Mutating a nanobody against a Myxococcales glutaredoxin

Target, glutaredoxin from Myxococcales: MSASIVVYRTRFCPYCIRANFLLKGKGVPFEEIDVSGDLERRAWLREATGQHTVPQIFINDRSIGGYSELSALDRSGQLDRLLAEEPQR

Starting nanobody, numbered sequentially along the chain: EVQLVESGGGLVQPGGSLTLSCAASGFISSIDLTAWYRQAPGKKRELVAGIDNDGIIAYMDSVKGRFTISRDNAKNSVYLQMNSLRAEDTAVYYCAALIRSPDDPELYVAYWGQGTLVTVSS

A model of the two together, with the target as the first chain:
Amino acid sequence: MSASIVVYRTRFCPYCIRANFLLKGKGVPFEEIDVSGDLERRAWLREATGQHTVPQIFINDRSIGGYSELSALDRSGQLDRLLAEEPQR
Amino acid sequence: EVQLVESGGGLVQPGGSLTLSCAASGFISSIDLTAWYRQAPGKKRELVAGIDNDGIIAYMDSVKGRFTISRDNAKNSVYLQMNSLRAEDTAVYYCAALIRSPDDPELYVAYWGQGTLVTVSS
Repeated sequence: MSASIVVYRTRFCPYCIRANFLLKGKGVPFEEIDVSGDLERRAWLREATGQHTVPQIFINDRSIGGYSELSALDRSGQLDRLLAEEPQR
Repeated sequence: EVQLVESGGGLVQPGGSLTLSCAASGFISSIDLTAWYRQAPGKKRELVAGIDNDGIIAYMDSVKGRFTISRDNAKNSVYLQMNSLRAEDTAVYYCAALIRSPDDPELYVAYWGQGTLVTVSS
């Protein structure tokens, strides 16, 4: 079973666009949740991550952070390893 | 407000090349990212490439190595050089300026050009 990936984003956000392209380049399925007009979900996201910004990326239900953190994992090779892991319960 | 005018579309054979241009005017200092989107018949508009204020570039995977985005600040223009064109690249190509919403600075809105048709056919 492949890793579970969820990206919270807004429409046309430049870093959200970069995150989308990075993940598409990995060839793995991921879900995007557009919170542009969803004040309730944006509030939930702030509580869950401690941050106000998008994108916010979760892999196997663990908060990775935003694009900078995703990109750093990719450059180090850790992202490929994380994506190969099966979801833990 | 921002106005965008695309040009450079046309009919080309597979393996051929085209250069698309996007000229921006109006309130261009507010643009955070300029992007090319495309829409093939019966399909959703998809993001192809983008270039931000810092010159950082992103491409969709299927066009990497074939398409090159660049910017000429003196002409307020962004270009998409398309090489090694394939039938699946046939679409209307749109330029978009992505700008922070005046109502909520955490949000972005897009200003669109009218589109330029690219047809790749033998």

Every structure and outcome here was predicted by computation, and none was measured in an experiment.

Candidate 1. Y59F/E106Q/L107Q altered a CDR2 tyrosine that grazed target F21, a CDR3 glutamate salt-bridged to target R42, and a leucine resting on target T10, S36 and R42. The predicted effect was negative, leaving the starting design as the incumbent. No reliable binding pose emerged; losing both charge and nonpolar contact near R42 may have been responsible.

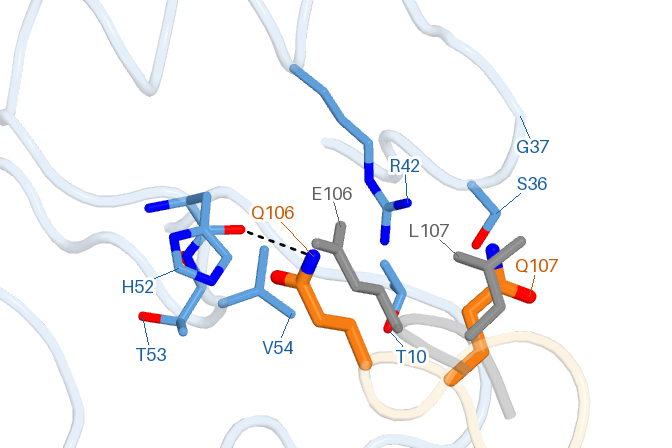
E106Q/L107Q near target T10, S36 and R42, with old side chains gray, new ones orange and target residues blue. The close-ups each come from a single predicted structure, whose polar contacts are dashed; some don't hold up in repeat predictions, and the text doesn't count them.

Candidate 2. L107F/Y108N changed the same leucine and the tyrosine covering target F12, C13 and P14. This candidate was predicted to bind more weakly. Its placement was uncertain, but a small, polar asparagine would probably cover that nonpolar patch poorly.

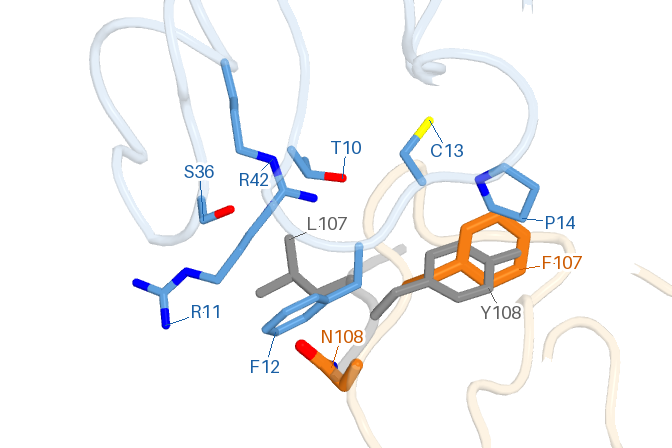
L107F/Y108N beside target T10, F12, C13 and P14.

Candidate 3. A58I/E106W replaced a CDR2 alanine touching target F21 and the glutamate paired with target R42. The pair was predicted to be highly advantageous and was carried forward. I58 still met F21, while W106 lay against target V35, R42, L45, R46, H52 and V54, hydrogen-bonding to the H52 backbone and, through its own backbone, to target T10. Broader burial plausibly outweighed the lost salt bridge, though neither mutation was tried alone.

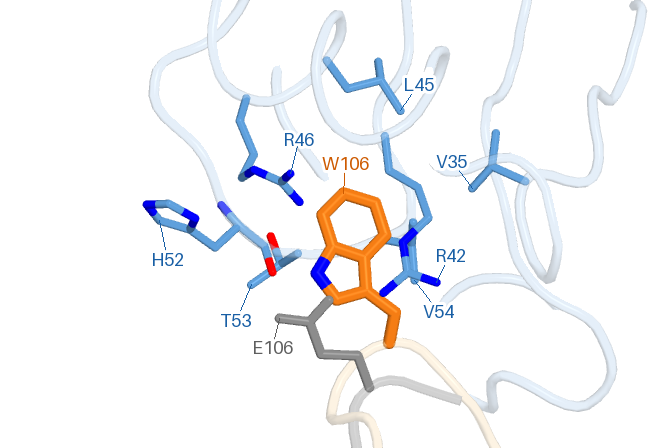
E106W among target V35, R42, L45, R46, H52 and V54.

Candidate 4. L33D/Y108I changed a CDR1 leucine on target P14 and the tyrosine over target F12, C13 and P14. The predicted effect against the new incumbent was strongly negative. No dependable pose was found; a charge beside proline and the loss of a flat ring could each have been costly.

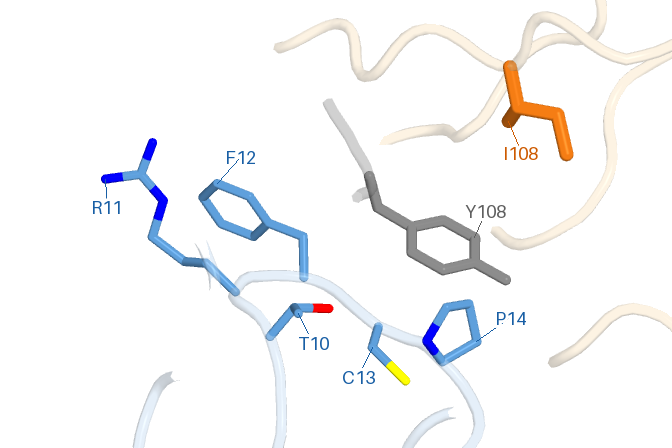
Y108I near target F12, C13 and P14, with the variant overlaid on the earlier design's pose.

Candidate 5. I56L/P105D/W106F altered an isoleucine against target R18, a proline without a lasting contact, and the newly added tryptophan. Much weaker binding was predicted. The complex could not be modelled confidently, although removing proline might loosen CDR3, and phenylalanine lacks tryptophan's side-chain hydrogen-bond donor.

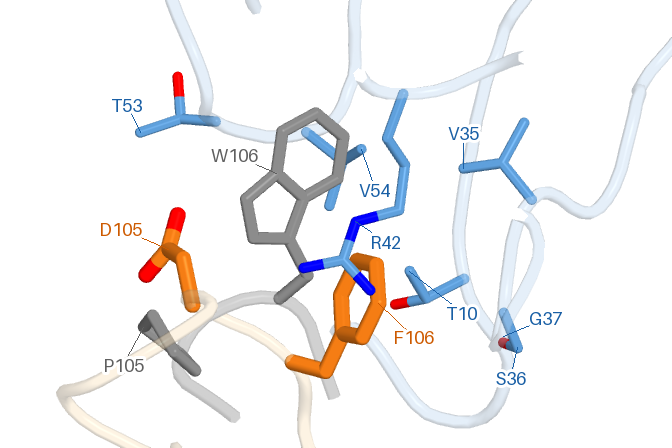
P105D/W106F near target T10, V35, R42 and V54.

Candidate 6. I56M/L98F exchanged the binder residues lying against target R18 and F12, respectively. It was predicted to be deleterious. Both replacements kept those partners, while framework L47 lost touch with target I17. Such a modest contact change does not clearly explain the result.

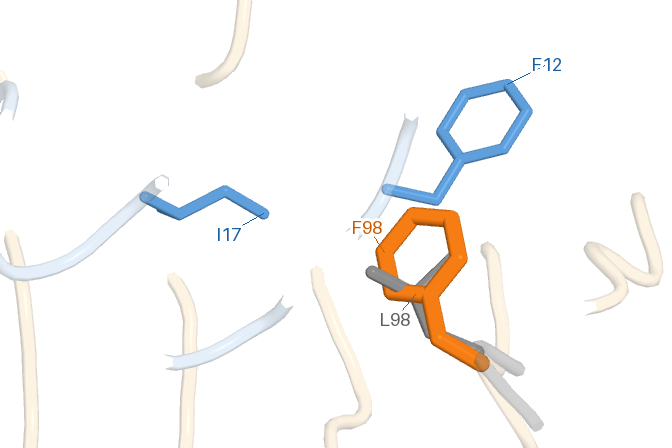
L98F beside target F12 and I17.

Candidate 7. L98R/Y108I replaced CDR3 residues that both touched target F12. These mutations were predicted to be severely damaging. No trustworthy pose resulted, perhaps because a charge arrived at this hydrophobic surface just as its aromatic cover was removed.

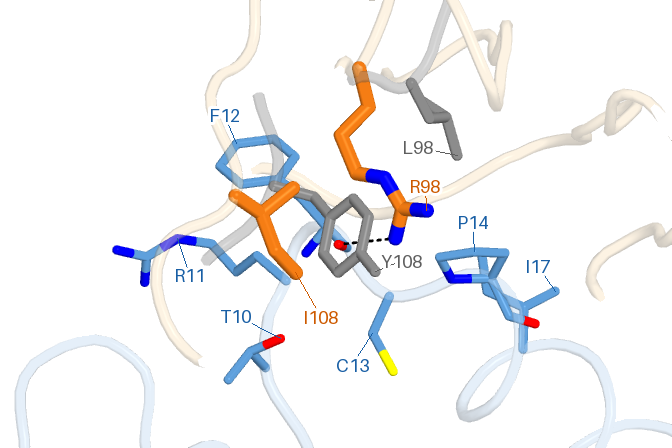
L98R/Y108I near target F12, C13, P14 and I17.

Candidate 8. I56Y/W106Y/Y108I changed the isoleucine on target R18, the tryptophan by target R42 and H52, and the tyrosine over target F12. The predicted effect was strongly negative, and the pose was unresolved. Y108I had now accompanied repeated large losses, suggesting that the tyrosine mattered, although the mutation was never isolated.

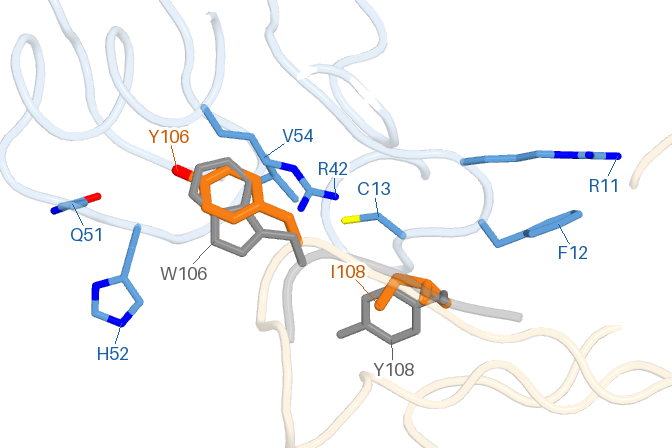
W106Y/Y108I near target F12, C13, R42 and H52.

Candidate 9. D32A/L33M/I58V altered an aspartate that brushed target P14, the leucine against that proline, and the isoleucine on target F21. The candidate was predicted to bind far more weakly. With no credible pose, a poorer fit around P14 or F21 remained only a guess.

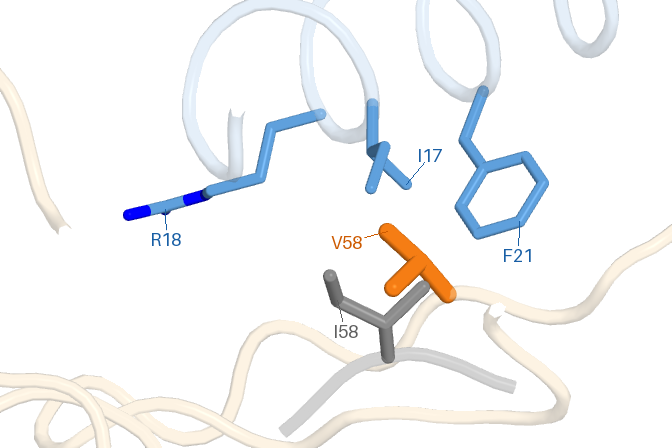
I58V beside target I17, R18 and F21.

Candidate 10. I56F/L98I/V109R changed the isoleucine on target R18, the leucine on target F12, and a valine with no regular partner. The combination was predicted to be beneficial and joined the incumbent. F56 and I98 kept their partners, R109 made no persistent contact, and binder D54 gained a salt bridge to R18. The phenyl ring may have helped position that arginine, but individual contributions were not separable.

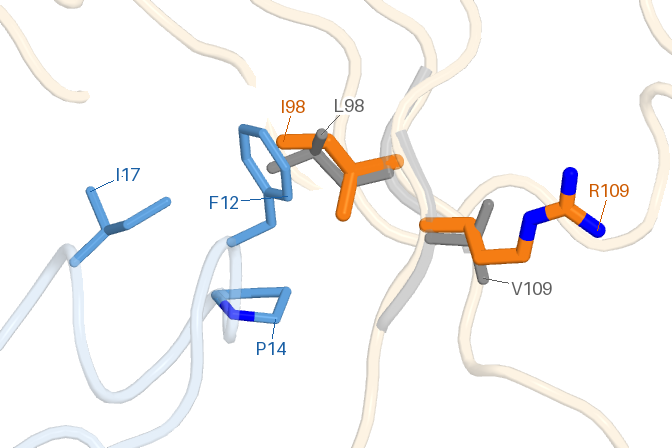
L98I/V109R with target F12, P14 and I17.

Candidate 11. Y59F/D104L replaced the tyrosine skimming target F21 and an aspartate salt-bridged to target R42. The predicted effect was sharply negative. F59 still skimmed F21 and W106 added packing against target T10, but L104 found no stable partner and binder D54 lost its bridge to target R18. The missing charge pairs probably accounted for much of the drop.

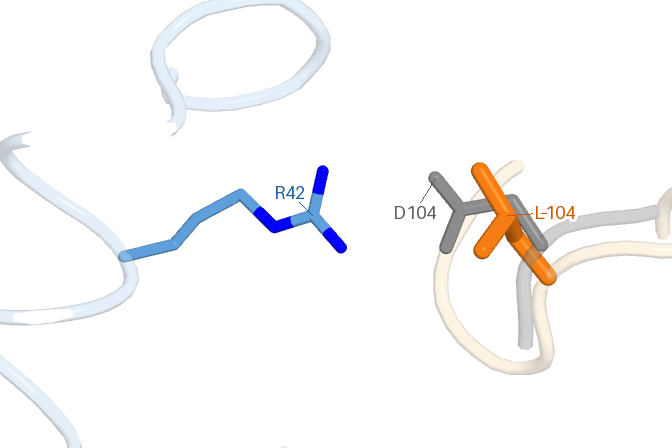
D104L beside target R42.

Candidate 12. I58E/W106E/L107D put acids in place of the isoleucine on target R18 and F21, the tryptophan by target R42 and H52, and the leucine on target T10 and S36. It was predicted to be highly deleterious. E58 retained only F21, E106 touched just target H52 and T53, D107 disengaged, and binder D54 lost its salt bridge. Extra contacts from binder L33, F56 and I98 apparently could not compensate.

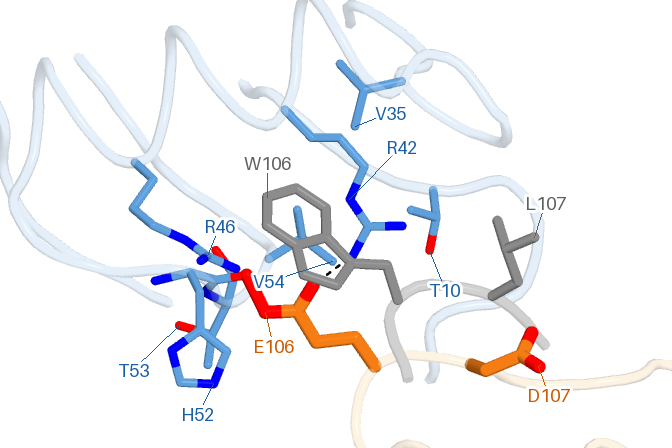
W106E/L107D near target T10, R42, H52 and T53.

Candidate 13. I57R/I98F/R109K changed the isoleucine on target F12 and positions 57 and 109, which lacked consistent contacts. The set was predicted to be neutral, so the incumbent stayed. F98 touched both F12 and target I17 while binder L47 lost I17, possibly an even trade. Neither R57 nor K109 engaged the target steadily.

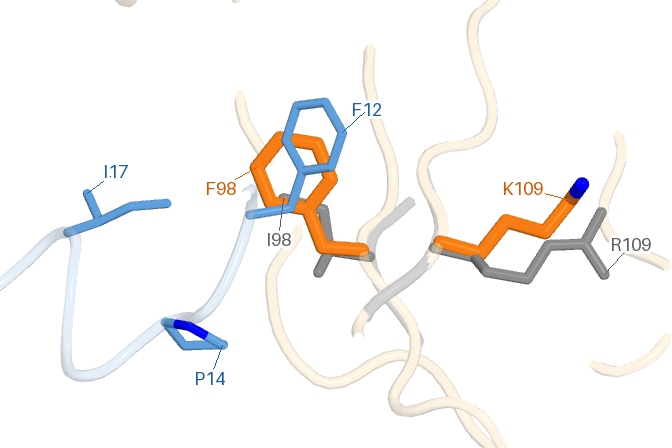
I98F/R109K with target F12, P14 and I17.

Candidate 14. D52W/W106S replaced a CDR2 aspartate salt-bridged to target R18 and the tryptophan against target V35, R42, L45, H52 and V54. The candidate was predicted to bind more tightly and became the incumbent. W52 lay across target P14, I17 and R18 and hydrogen-bonded to the P14 backbone. S106 kept the backbone bond to target T10 and touched target T53 and V54. Binder I98, P105 and L107 gained target P14, H52 and R42, respectively, while binder L47 lost I17. Better helix coverage and a resettled CDR3 may have offset the smaller side chain at 106.

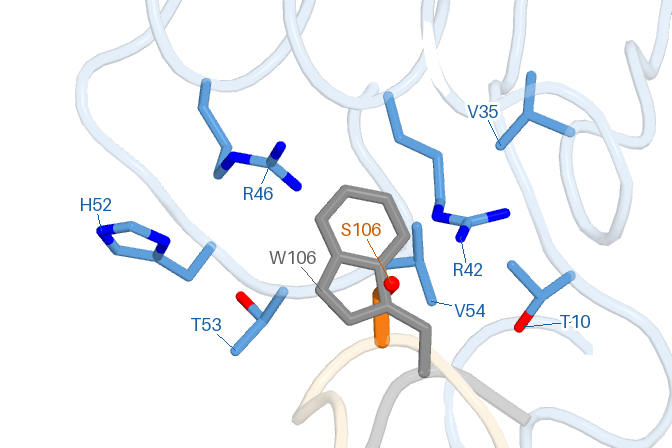
W106S among target T10, R42, H52, T53 and V54.

Candidate 15. I98L/Y108E altered the isoleucine on target F12 and P14 and the tyrosine on target F12, C13 and P14. The mutations were predicted to be damaging. L98 kept its partners, whereas E108 hydrogen-bonded to target T10 and held F12 but relinquished C13 and P14. Among other shifts, binder D104 lost its bridge to target R42. New polar contacts seemed a poor substitute for the ring.

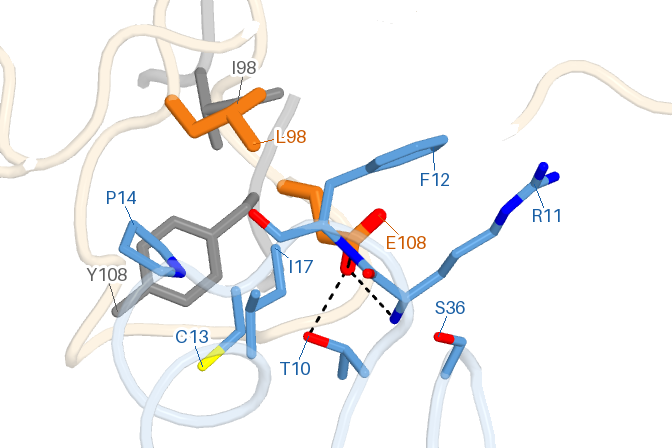
I98L/Y108E near target T10, F12, C13 and P14.

Candidate 16. L33M/W52D/D54E changed the leucine on target P14, the tryptophan spanning target P14, I17 and R18, and the aspartate paired with R18. Weaker binding was predicted. M33 added I17, both acids bridged to R18, and E54 hydrogen-bonded to target Y15, but binder S106 lost its packing against target T53 and V54. The tryptophan's broad surface was probably worth more than another charge pair.

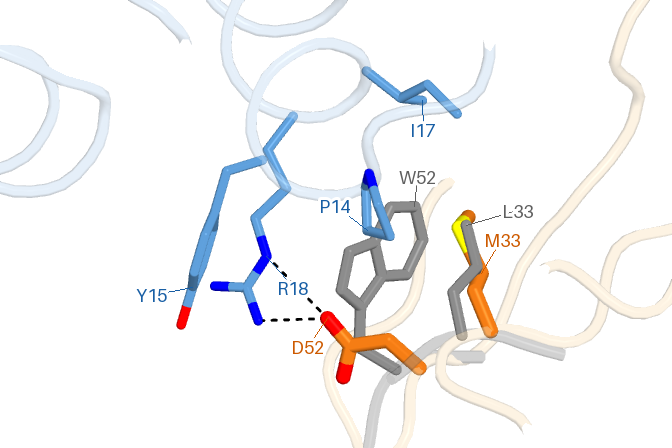
L33M/W52D beside target P14, Y15, I17 and R18.

Candidate 17. I98W/S106N enlarged the isoleucine on target F12 and P14 and the serine on target T53 and V54. The predicted effect was strongly negative. Both kept their partners, and N106 added hydrogen bonds to the backbone of target H52 and V54. However, binder P105, L107 and A110 lost target H52, R42 and F12, respectively, suggesting that this combination displaced CDR3.

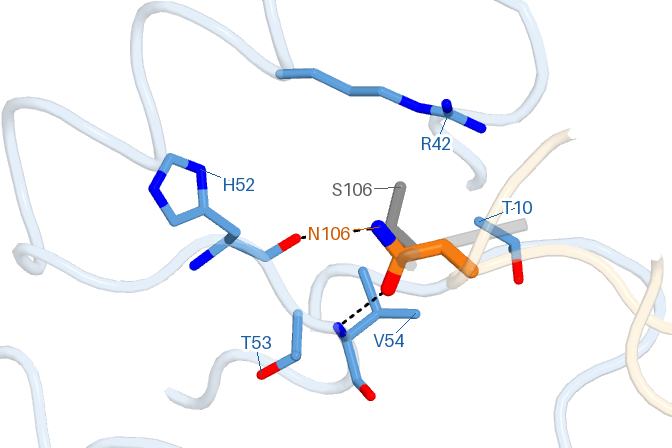
S106N near target T10, H52, T53 and V54.

Candidate 18. D54I/L107P replaced the aspartate bridged to target R18 and the leucine against target T10, S36 and R42. It was predicted to be very damaging. No convincing pose was obtained, but isoleucine cannot form a salt bridge, and proline may have distorted the loop.

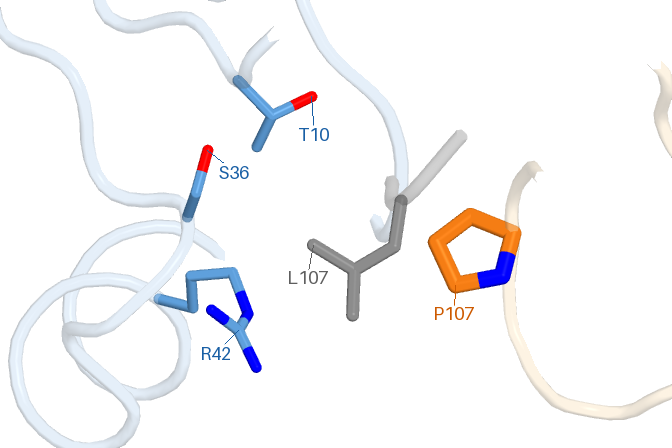
L107P near target T10, S36 and R42, with the variant overlaid on the earlier design's pose.

The best design overall was candidate 14, which carried D52W/I56F/A58I/L98I/E106S/V109R relative to the start and was predicted to bind far more tightly.

Final sequence: EVQLVESGGGLVQPGGSLTLSCAASGFISSIDLTAWYRQAPGKKRELVAGIWNDGFIIYMDSVKGRFTISRDNAKNSVYLQMNSLRAEDTAVYYCAAIIRSPDDPSLYRAYWGQGTLVTVSS

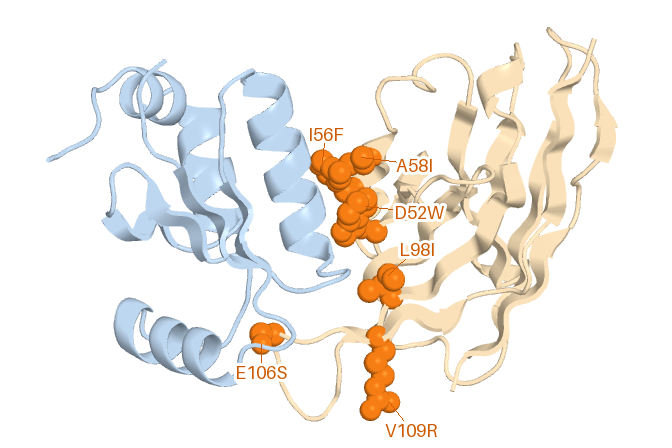
The whole final complex, with the target pale blue, the binder pale orange and side chains that differ from the start as orange spheres.

For this target, the predictions favored nonpolar cover over F12, C13 and P14, supplied by an aromatic binder Y108 with L33, I98, A110 and W112. Along the target helix from P14 to F21, they favored tryptophan at binder position 52 and hydrophobic side chains at 47, 56 and 58. Target R18 and R42 were each best met by packing together with an acid, binder D54 and D104. The preferred CDR3 also retained P105 and L107, while position 106 held a backbone bond to target T10 as either tryptophan or, alongside W52, serine.

The predictions disfavored candidates that replaced binder Y108 or L107, removed the acids at 54 or 104, or put charges at hydrophobic contacts, and extra hydrogen bonds did not reliably make up for lost packing. Because mutations always came in groups, these preferences for single positions remain inferences.